The target is a flavin reductase family protein from Micrococcales.

Target sequence: MSFVSDLVEHPAQTVPPSRSLTAVSDEPAHVRGAFGRFPSGVAAICAVVDGSPVGMVASSFSVGVSYSPAMVMFSVQNASTTWPVLEGAGRLGVSILGGDHADACLQLASRSRDRFAGLSTTATDAGALFVDGSTMWLDCEVLSTTPAGDHRIVVMQVHGLSVDHDAHPLVYQQQRFHRLSGLG

Starting minibinder: MEVKVEIEEAEDLEGLEIVAIYLGDNKYVYVPKNQFLKVDEDDDYVYIYFDIDGKLYVYKHPR

In silico complex, binder last:
Amino acid sequence: MSFVSDLVEHPAQTVPPSRSLTAVSDEPAHVRGAFGRFPSGVAAICAVVDGSPVGMVASSFSVGVSYSPAMVMFSVQNASTTWPVLEGAGRLGVSILGGDHADACLQLASRSRDRFAGLSTTATDAGALFVDGSTMWLDCEVLSTTPAGDHRIVVMQVHGLSVDHDAHPLVYQQQRFHRLSGLG
Amino acid sequence: MEVKVEIEEAEDLEGLEIVAIYLGDNKYVYVPKNQFLKVDEDDDYVYIYFDIDGKLYVYKHPR
């Protein structure tokens, strides 16, 4: 049956598929737009290296890679200029950013000169560096990195942790920051 | 002081563009580009305007 004619009601009134798959293109903006719809927390990954604070943020951070031993992970761009410095630190402080940390997140993600200016932070003797006011601190050691396309997956063991039960997490979706709100 | 406004792609958050606003003395304010409206100044203050979910905000920094 061919298509529409003004002379007849269409012989099969079809509702177009409400949804279809689109092939993934090589255009990075296509995938980035789609992946950005997935809501995530934001982790700051920081250390004191040679007496100076160094840090980055990741929206790919995940807990529960293992519970015994306690392990977490994130992915980092191969092009990162920050990760090579952090990778050489013996310990990394992971801070799960809180609802008041949108400005700190932007600052830590920037390419501008001083990512830590005005940030309240806490360091351990081993050089793990934490952002104050975060919902959780994880004192981590890198166990492995594995190539994954234009990224590497970094797996870390957690040696110590601290939870602030009064702090609420920062949520990142579609390049916007949110706070959680209860459904009840 | 001389206020400078630069737009940059965030290193660590895929596809996020950041407006970095230099306020002198090695100080910056950062705003997501999708929320940034403008910067104004007078003799006493720098004003940074931004829109979050349709609401207008202003950050006011002493010169």

All structures and binding outcomes here are computational predictions, not assay results.

## Round 1: Ile21

Problem: Is mutating the binder's Ile21 to Val likely to harm binding?

Solution: No, it is predicted to be neutral. Neither side chain on this second-strand position steadily touches the target. The starting design remains the incumbent, the best so far, and mutations carry forward only if they beat it.

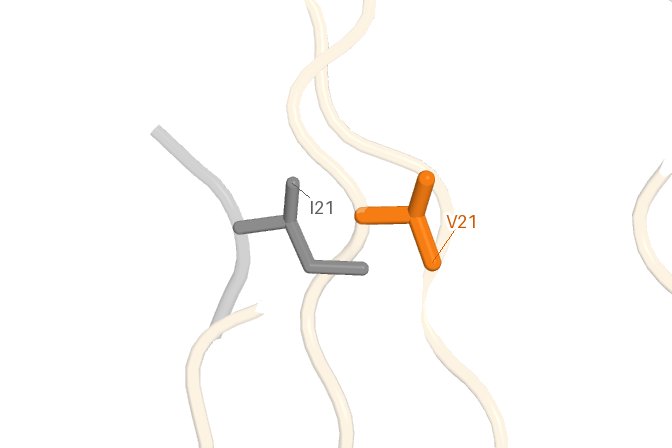
Ile21 to Val, with the old side chain gray and the new orange; target residues, blue in close-ups, are too distant to appear. These views use one predicted model apiece and draw its polar contacts as dashes; some don't hold up in repeat predictions, and the text doesn't count them.

## Round 2: Gly15

Problem: Does Gly15 to Gln reduce affinity?

Solution: Yes, predicted affinity falls sharply. Gly15's backbone hydrogen-bonds to the target's Gln175, whereas the mutant cannot be placed reliably. This loop may need glycine's small size or backbone freedom.

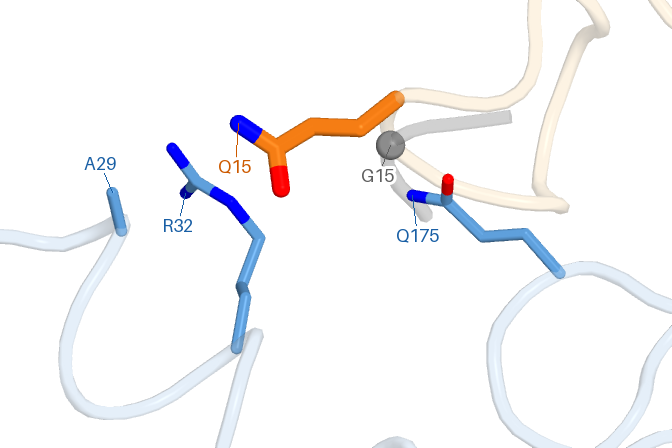
Gly15 to Gln near target Ala29, Arg32 and Gln175.

## Round 3: Glu9 and Asn34

Problem: Does Glu9 to Pro with Asn34 to His make a better binder than the incumbent?

Solution: Yes, the prediction improves, and this becomes the incumbent. Pro9 keeps the backbone hydrogen bond to the target's Arg111 and may stiffen the first strand's end. His34 preserves the bond to the target's Gln175 backbone and adds packing against that residue. Either mutation could be responsible.

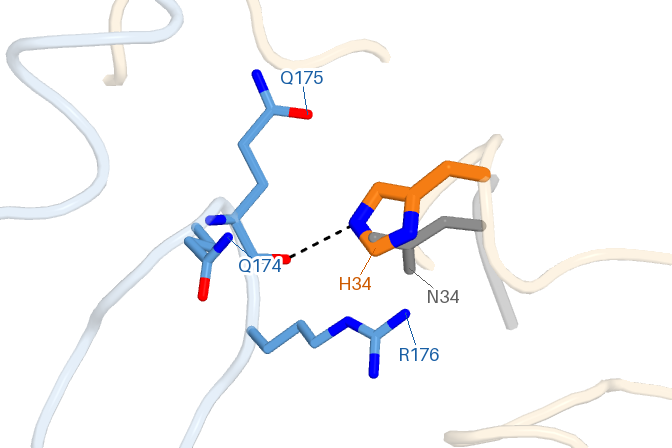
Asn34 to His beside target Gln174, Gln175 and Arg176.

## Round 4: Glu11 and Val31

Problem: How do Glu11 to Leu and Val31 to Ile affect binding?

Solution: Predicted binding is impaired. The binder's Glu11, in a loop, hydrogen-bonds to the target's Thr81 and Thr82 and forms a salt bridge with Arg115. Leucine packs nearby but can do neither. Position 31 only grazes target Leu106 either way, so the lost polar bonds are the likelier cause.

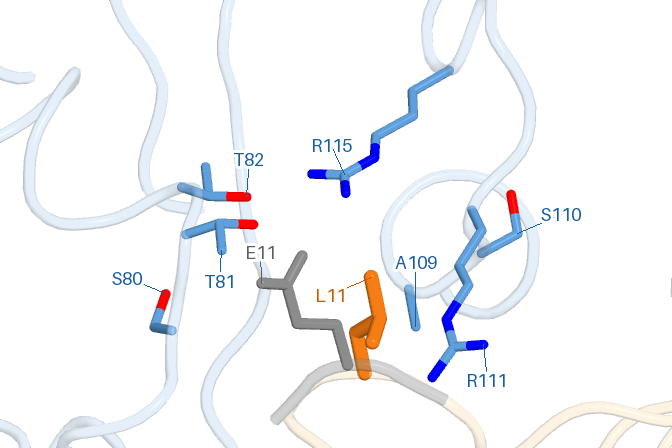
Glu11 to Leu among target Thr81, Thr82, Arg111 and Arg115.

## Round 5: Leu13 and Ala20

Problem: Leu13 to Tyr with Ala20 to Tyr beats the incumbent. Agree or disagree?

Solution: Disagree; predicted binding is far worse. Leu13 nestles against the target's Val57, Ala109 and Tyr172, while second-strand Ala20 brushes Arg113. The mutant has no dependable placement. Either bulky ring might crowd the interface.

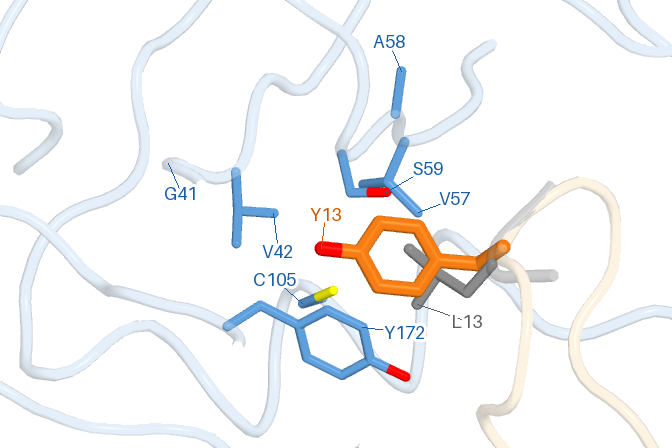
Leu13 to Tyr near target Val57, Cys105 and Tyr172.

## Round 6: Glu11 and Glu14

Problem: Are Glu11 to Arg and Glu14 to Met likely to be harmful?

Solution: Yes, predicted binding weakens. Arg11 bonds to the target's Gln77 and Ala79 instead of the threonines, and loses the salt bridge to Arg115. Met14 gives up a salt bridge to target Arg32 and a hydrogen bond to Gln77 for glancing contacts. Both changes plausibly suit this arginine-rich surface poorly.

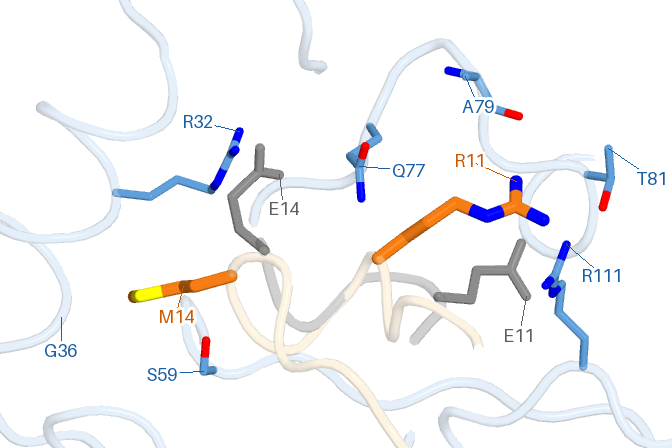
Glu11 to Arg and Glu14 to Met near target Arg32, Gln77 and Ala79.

## Round 7: Glu11

Problem: Does Glu11 to Gln reduce affinity?

Solution: No, predicted affinity barely moves. Glutamine loses the bonds to the target's threonines but keeps the backbone bond to Ala109 and hydrogen-bonds to Arg115. A neutral polar partner for that arginine apparently suffices. The incumbent keeps Glu11.

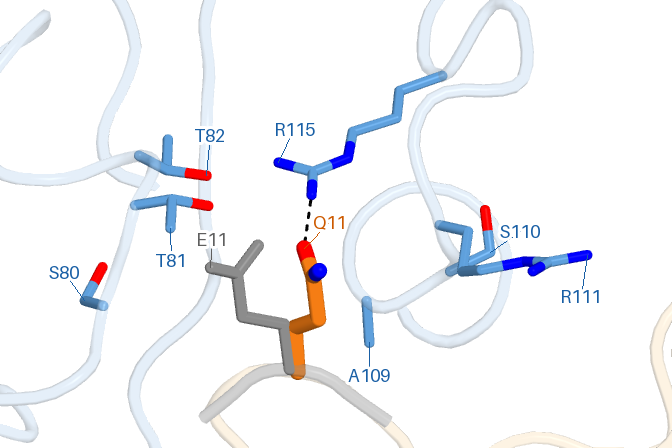
Glu11 to Gln near target Thr82, Ala109 and Arg115.

## Round 8: Glu14 and Tyr30

Problem: Is the version with Glu14 to Val and Tyr30 to Asn a better binder?

Solution: No, it is predicted to be much poorer. Valine cannot replace Glu14's salt bridge to the target's Arg32. Tyr30, on the binder's third strand, lies across target Leu106, Gln107, Ser110 and Arg113, a span probably too wide for asparagine. No convincing complex emerges, so these explanations are tentative.

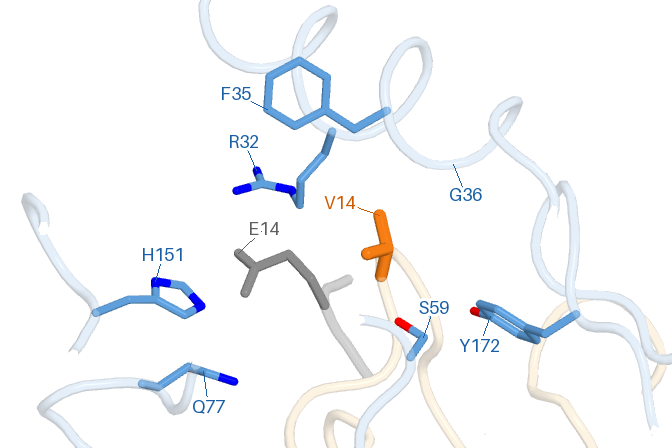
Glu14 to Val near target Arg32, Ser59 and Gln77.

## Round 9: Ala10 and Tyr28

Problem: What is the binding outcome of Ala10 to Ile with Tyr28 to His?

Solution: Predicted binding is severely impaired. Ala10, in the loop, skims the target's Ala109 and Arg111, and third-strand Tyr28 rests against Arg113. The mutant's position is uncertain, leaving it unclear whether added bulk or the smaller ring matters more.

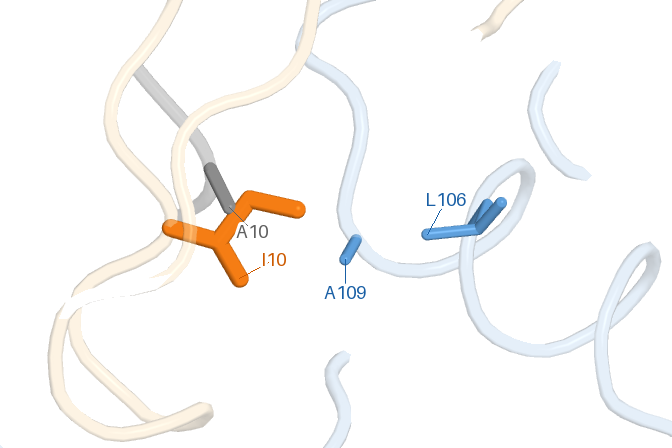
Ala10 to Ile near target Leu106 and Ala109.

## Round 10: Glu11 and Val31

Problem: Glu11 to Pro with Val31 to Pro improves on the incumbent. Agree or disagree?

Solution: Disagree; it is predicted to bind far worse. Pro11 loses the bonds to the target's Thr81, Thr82 and Arg115, along with the backbone bond to Ala109. Pro31 makes no lasting contact. Proline lacks a backbone NH, so it may also disrupt the binder's third strand.

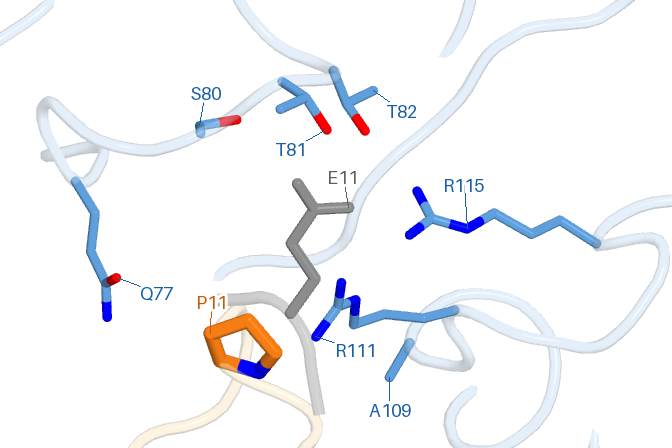
Glu11 to Pro near target Gln77, Ala109, Arg111 and Arg115.

## Round 11: Glu14 and Tyr30

Problem: Are Glu14 to Pro and Tyr30 to Glu likely to hurt binding?

Solution: Yes, they are predicted to be very harmful. Pro14 still touches the target's Arg32, but without a salt bridge. Glu30 pairs with target Arg113 while abandoning Leu106, Gln107 and Ser110. The new charge pair seems unable to offset the combined losses.

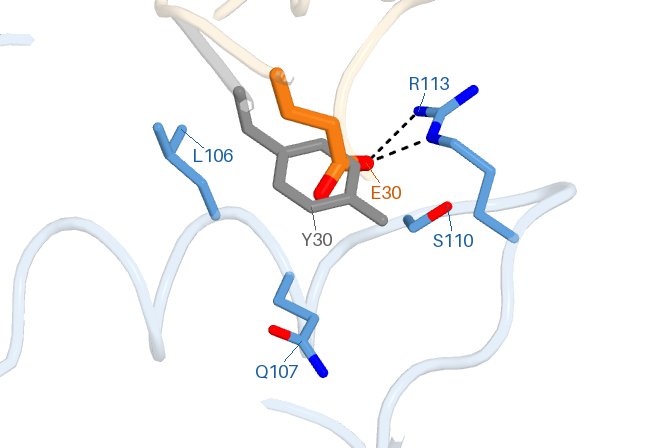
Tyr30 to Glu beside target Leu106, Gln107, Ser110 and Arg113.

## Round 12: Glu11

Problem: Does Glu11 to Asp reduce affinity?

Solution: No, predicted affinity stays about level, and the incumbent stands. The shorter acid misses the target's threonines but forms salt bridges with Arg111 and Arg115. As with glutamine, the bonds to Ala109 and Arg115 survive, suggesting that these matter more.

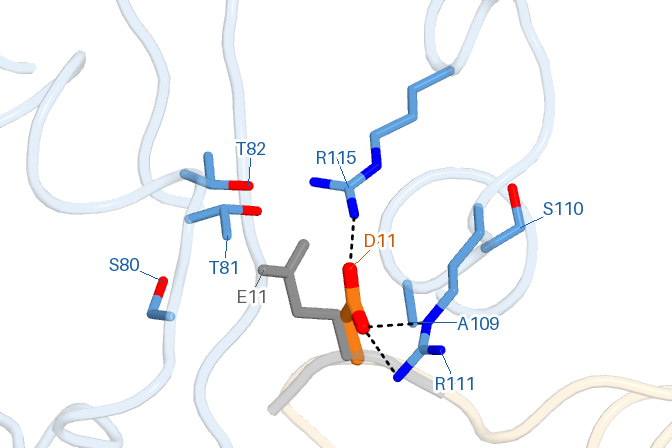
Glu11 to Asp near target Ala109, Arg111 and Arg115.

## Round 13: Leu16

Problem: Does Leu16 to Val make a better binder?

Solution: No, a far poorer one is predicted. Both side chains pack against the target's Gln175, though the binder's Tyr30 loses touch with target Ser110. The contacts hardly explain so large a drop; valine's branching next to the backbone may distort the loop.

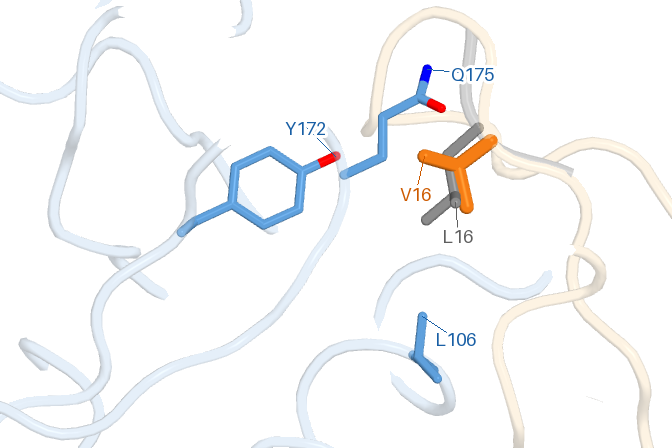
Leu16 to Val near target Leu106, Tyr172 and Gln175.

## Round 14: Tyr30

Problem: How does Tyr30 to Val affect binding?

Solution: Predicted binding is greatly impaired. Valine retains the target's Leu106 and Ser110 but not Gln107 or Arg113, and the binder's Glu6 and Glu8 lose their salt bridges to Arg113. Tested alone, this mutation suggests that the broad ring both covers the surface and helps position that arginine.

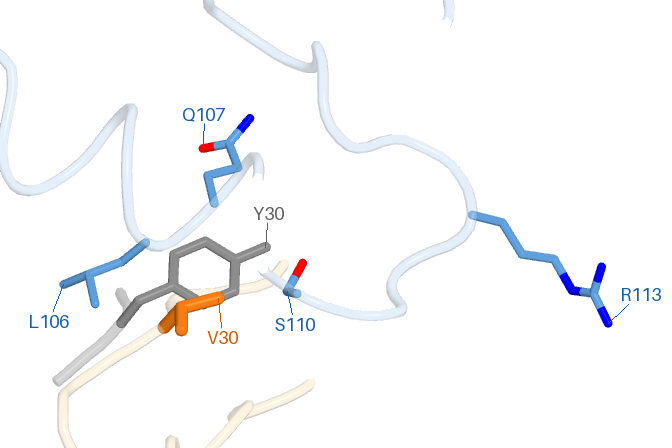
Tyr30 to Val beside target Leu106, Gln107, Ser110 and Arg113.

## Round 15: Leu16

Problem: Leu16 to Met outperforms the incumbent. Agree or disagree?

Solution: Disagree; predicted binding is about equal, so Leu16 stays. Methionine keeps the contact with the target's Gln175 and also reaches Tyr172. Like leucine, it is longer than valine and unbranched next to the backbone, which may be what this position needs.

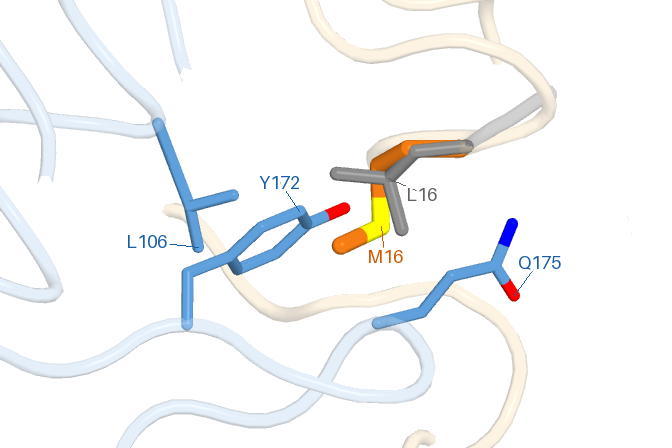
Leu16 to Met near target Leu106, Tyr172 and Gln175.

## Round 16: Ala20 and Pro32

Problem: Are Ala20 to Gln and Pro32 to Phe likely to be harmful?

Solution: Yes, predicted binding drops steeply. Gln20 gains a hydrogen bond to the target's Ser112, and third-strand Phe32 adds target Phe177 to its existing Leu106 contact. However, the binder's Gly15 lets go of Gln175, and its Glu8 and Tyr28 leave Arg113. The larger side chains may push the binder out of place.

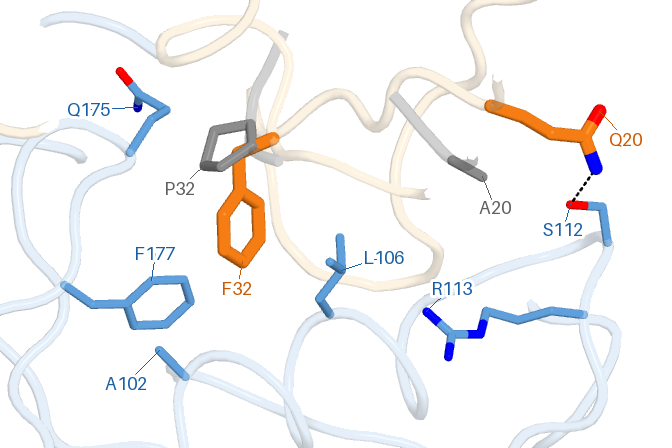
Pro32 to Phe and Ala20 to Gln near target Leu106, Ser112 and Phe177.

## Round 17: Asp12

Problem: Does Asp12 to Gly reduce affinity?

Solution: No, it raises predicted affinity and becomes the incumbent. Asp12 only packs against the target's Met56, whereas Gly12 forms a backbone-to-backbone hydrogen bond with Ser59. The binder's Glu11 takes over the Met56 contact, shedding its bonds to the target's threonine backbones. Glycine probably lets the loop settle closer.

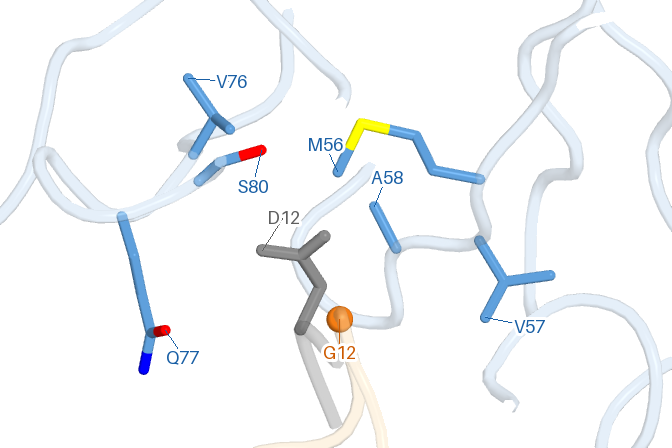
Asp12 to Gly near target Met56, Val57 and Ala58.

## What the predictions favor

The best design carries Glu9 to Pro, Asp12 to Gly and Asn34 to His. It is predicted to bind far better than the starting design, with a confidently modelled interface.

Final sequence: MEVKVEIEPAEGLEGLEIVAIYLGDNKYVYVPKHQFLKVDEDDDYVYIYFDIDGKLYVYKHPR

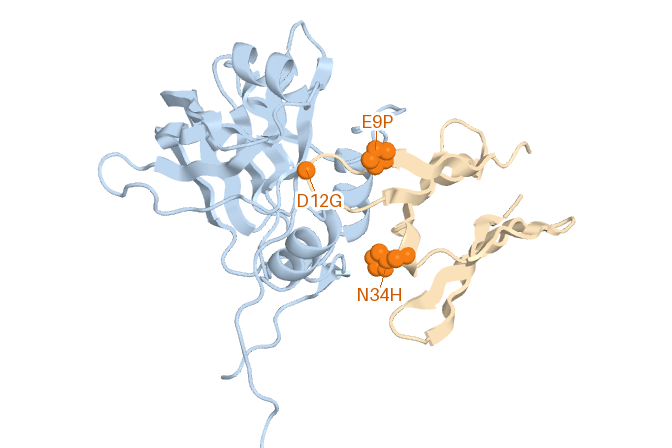
The final complex, with the target pale blue, the binder pale orange and the changed side chains as orange spheres.

The predictions favor a close-fitting binder loop from positions 11 to 16. Position 11 suits Glu, Asp or Gln, polar side chains that engage the target's Arg115. Glycine is preferred at 12 and 15, where the backbone bonds to target Ser59 and Gln175, and position 16 accepts Leu or Met. Leu13 against target Val57 and Tyr172, and Glu14 against Arg32, look worth keeping, though both were changed only alongside other residues.

On the binder's strands, the predictions favor Tyr30's broad ring, with Ile18 and Pro32 joining it on the target's Leu106. Binder Glu6, Glu8 and Tyr28 engage target Arg113, while Asp53 pairs with Arg176. Pro9 and His34 are supported as a pair.

The changes to avoid are a side chain at 15, valine at 16 and a smaller residue at 30. Paired mutations also caution against removing the polar partners of the target's arginines or adding bulk at 10, 13, 20 or 32. Extra contacts appear to be worth little if they displace those that hold the binder in position.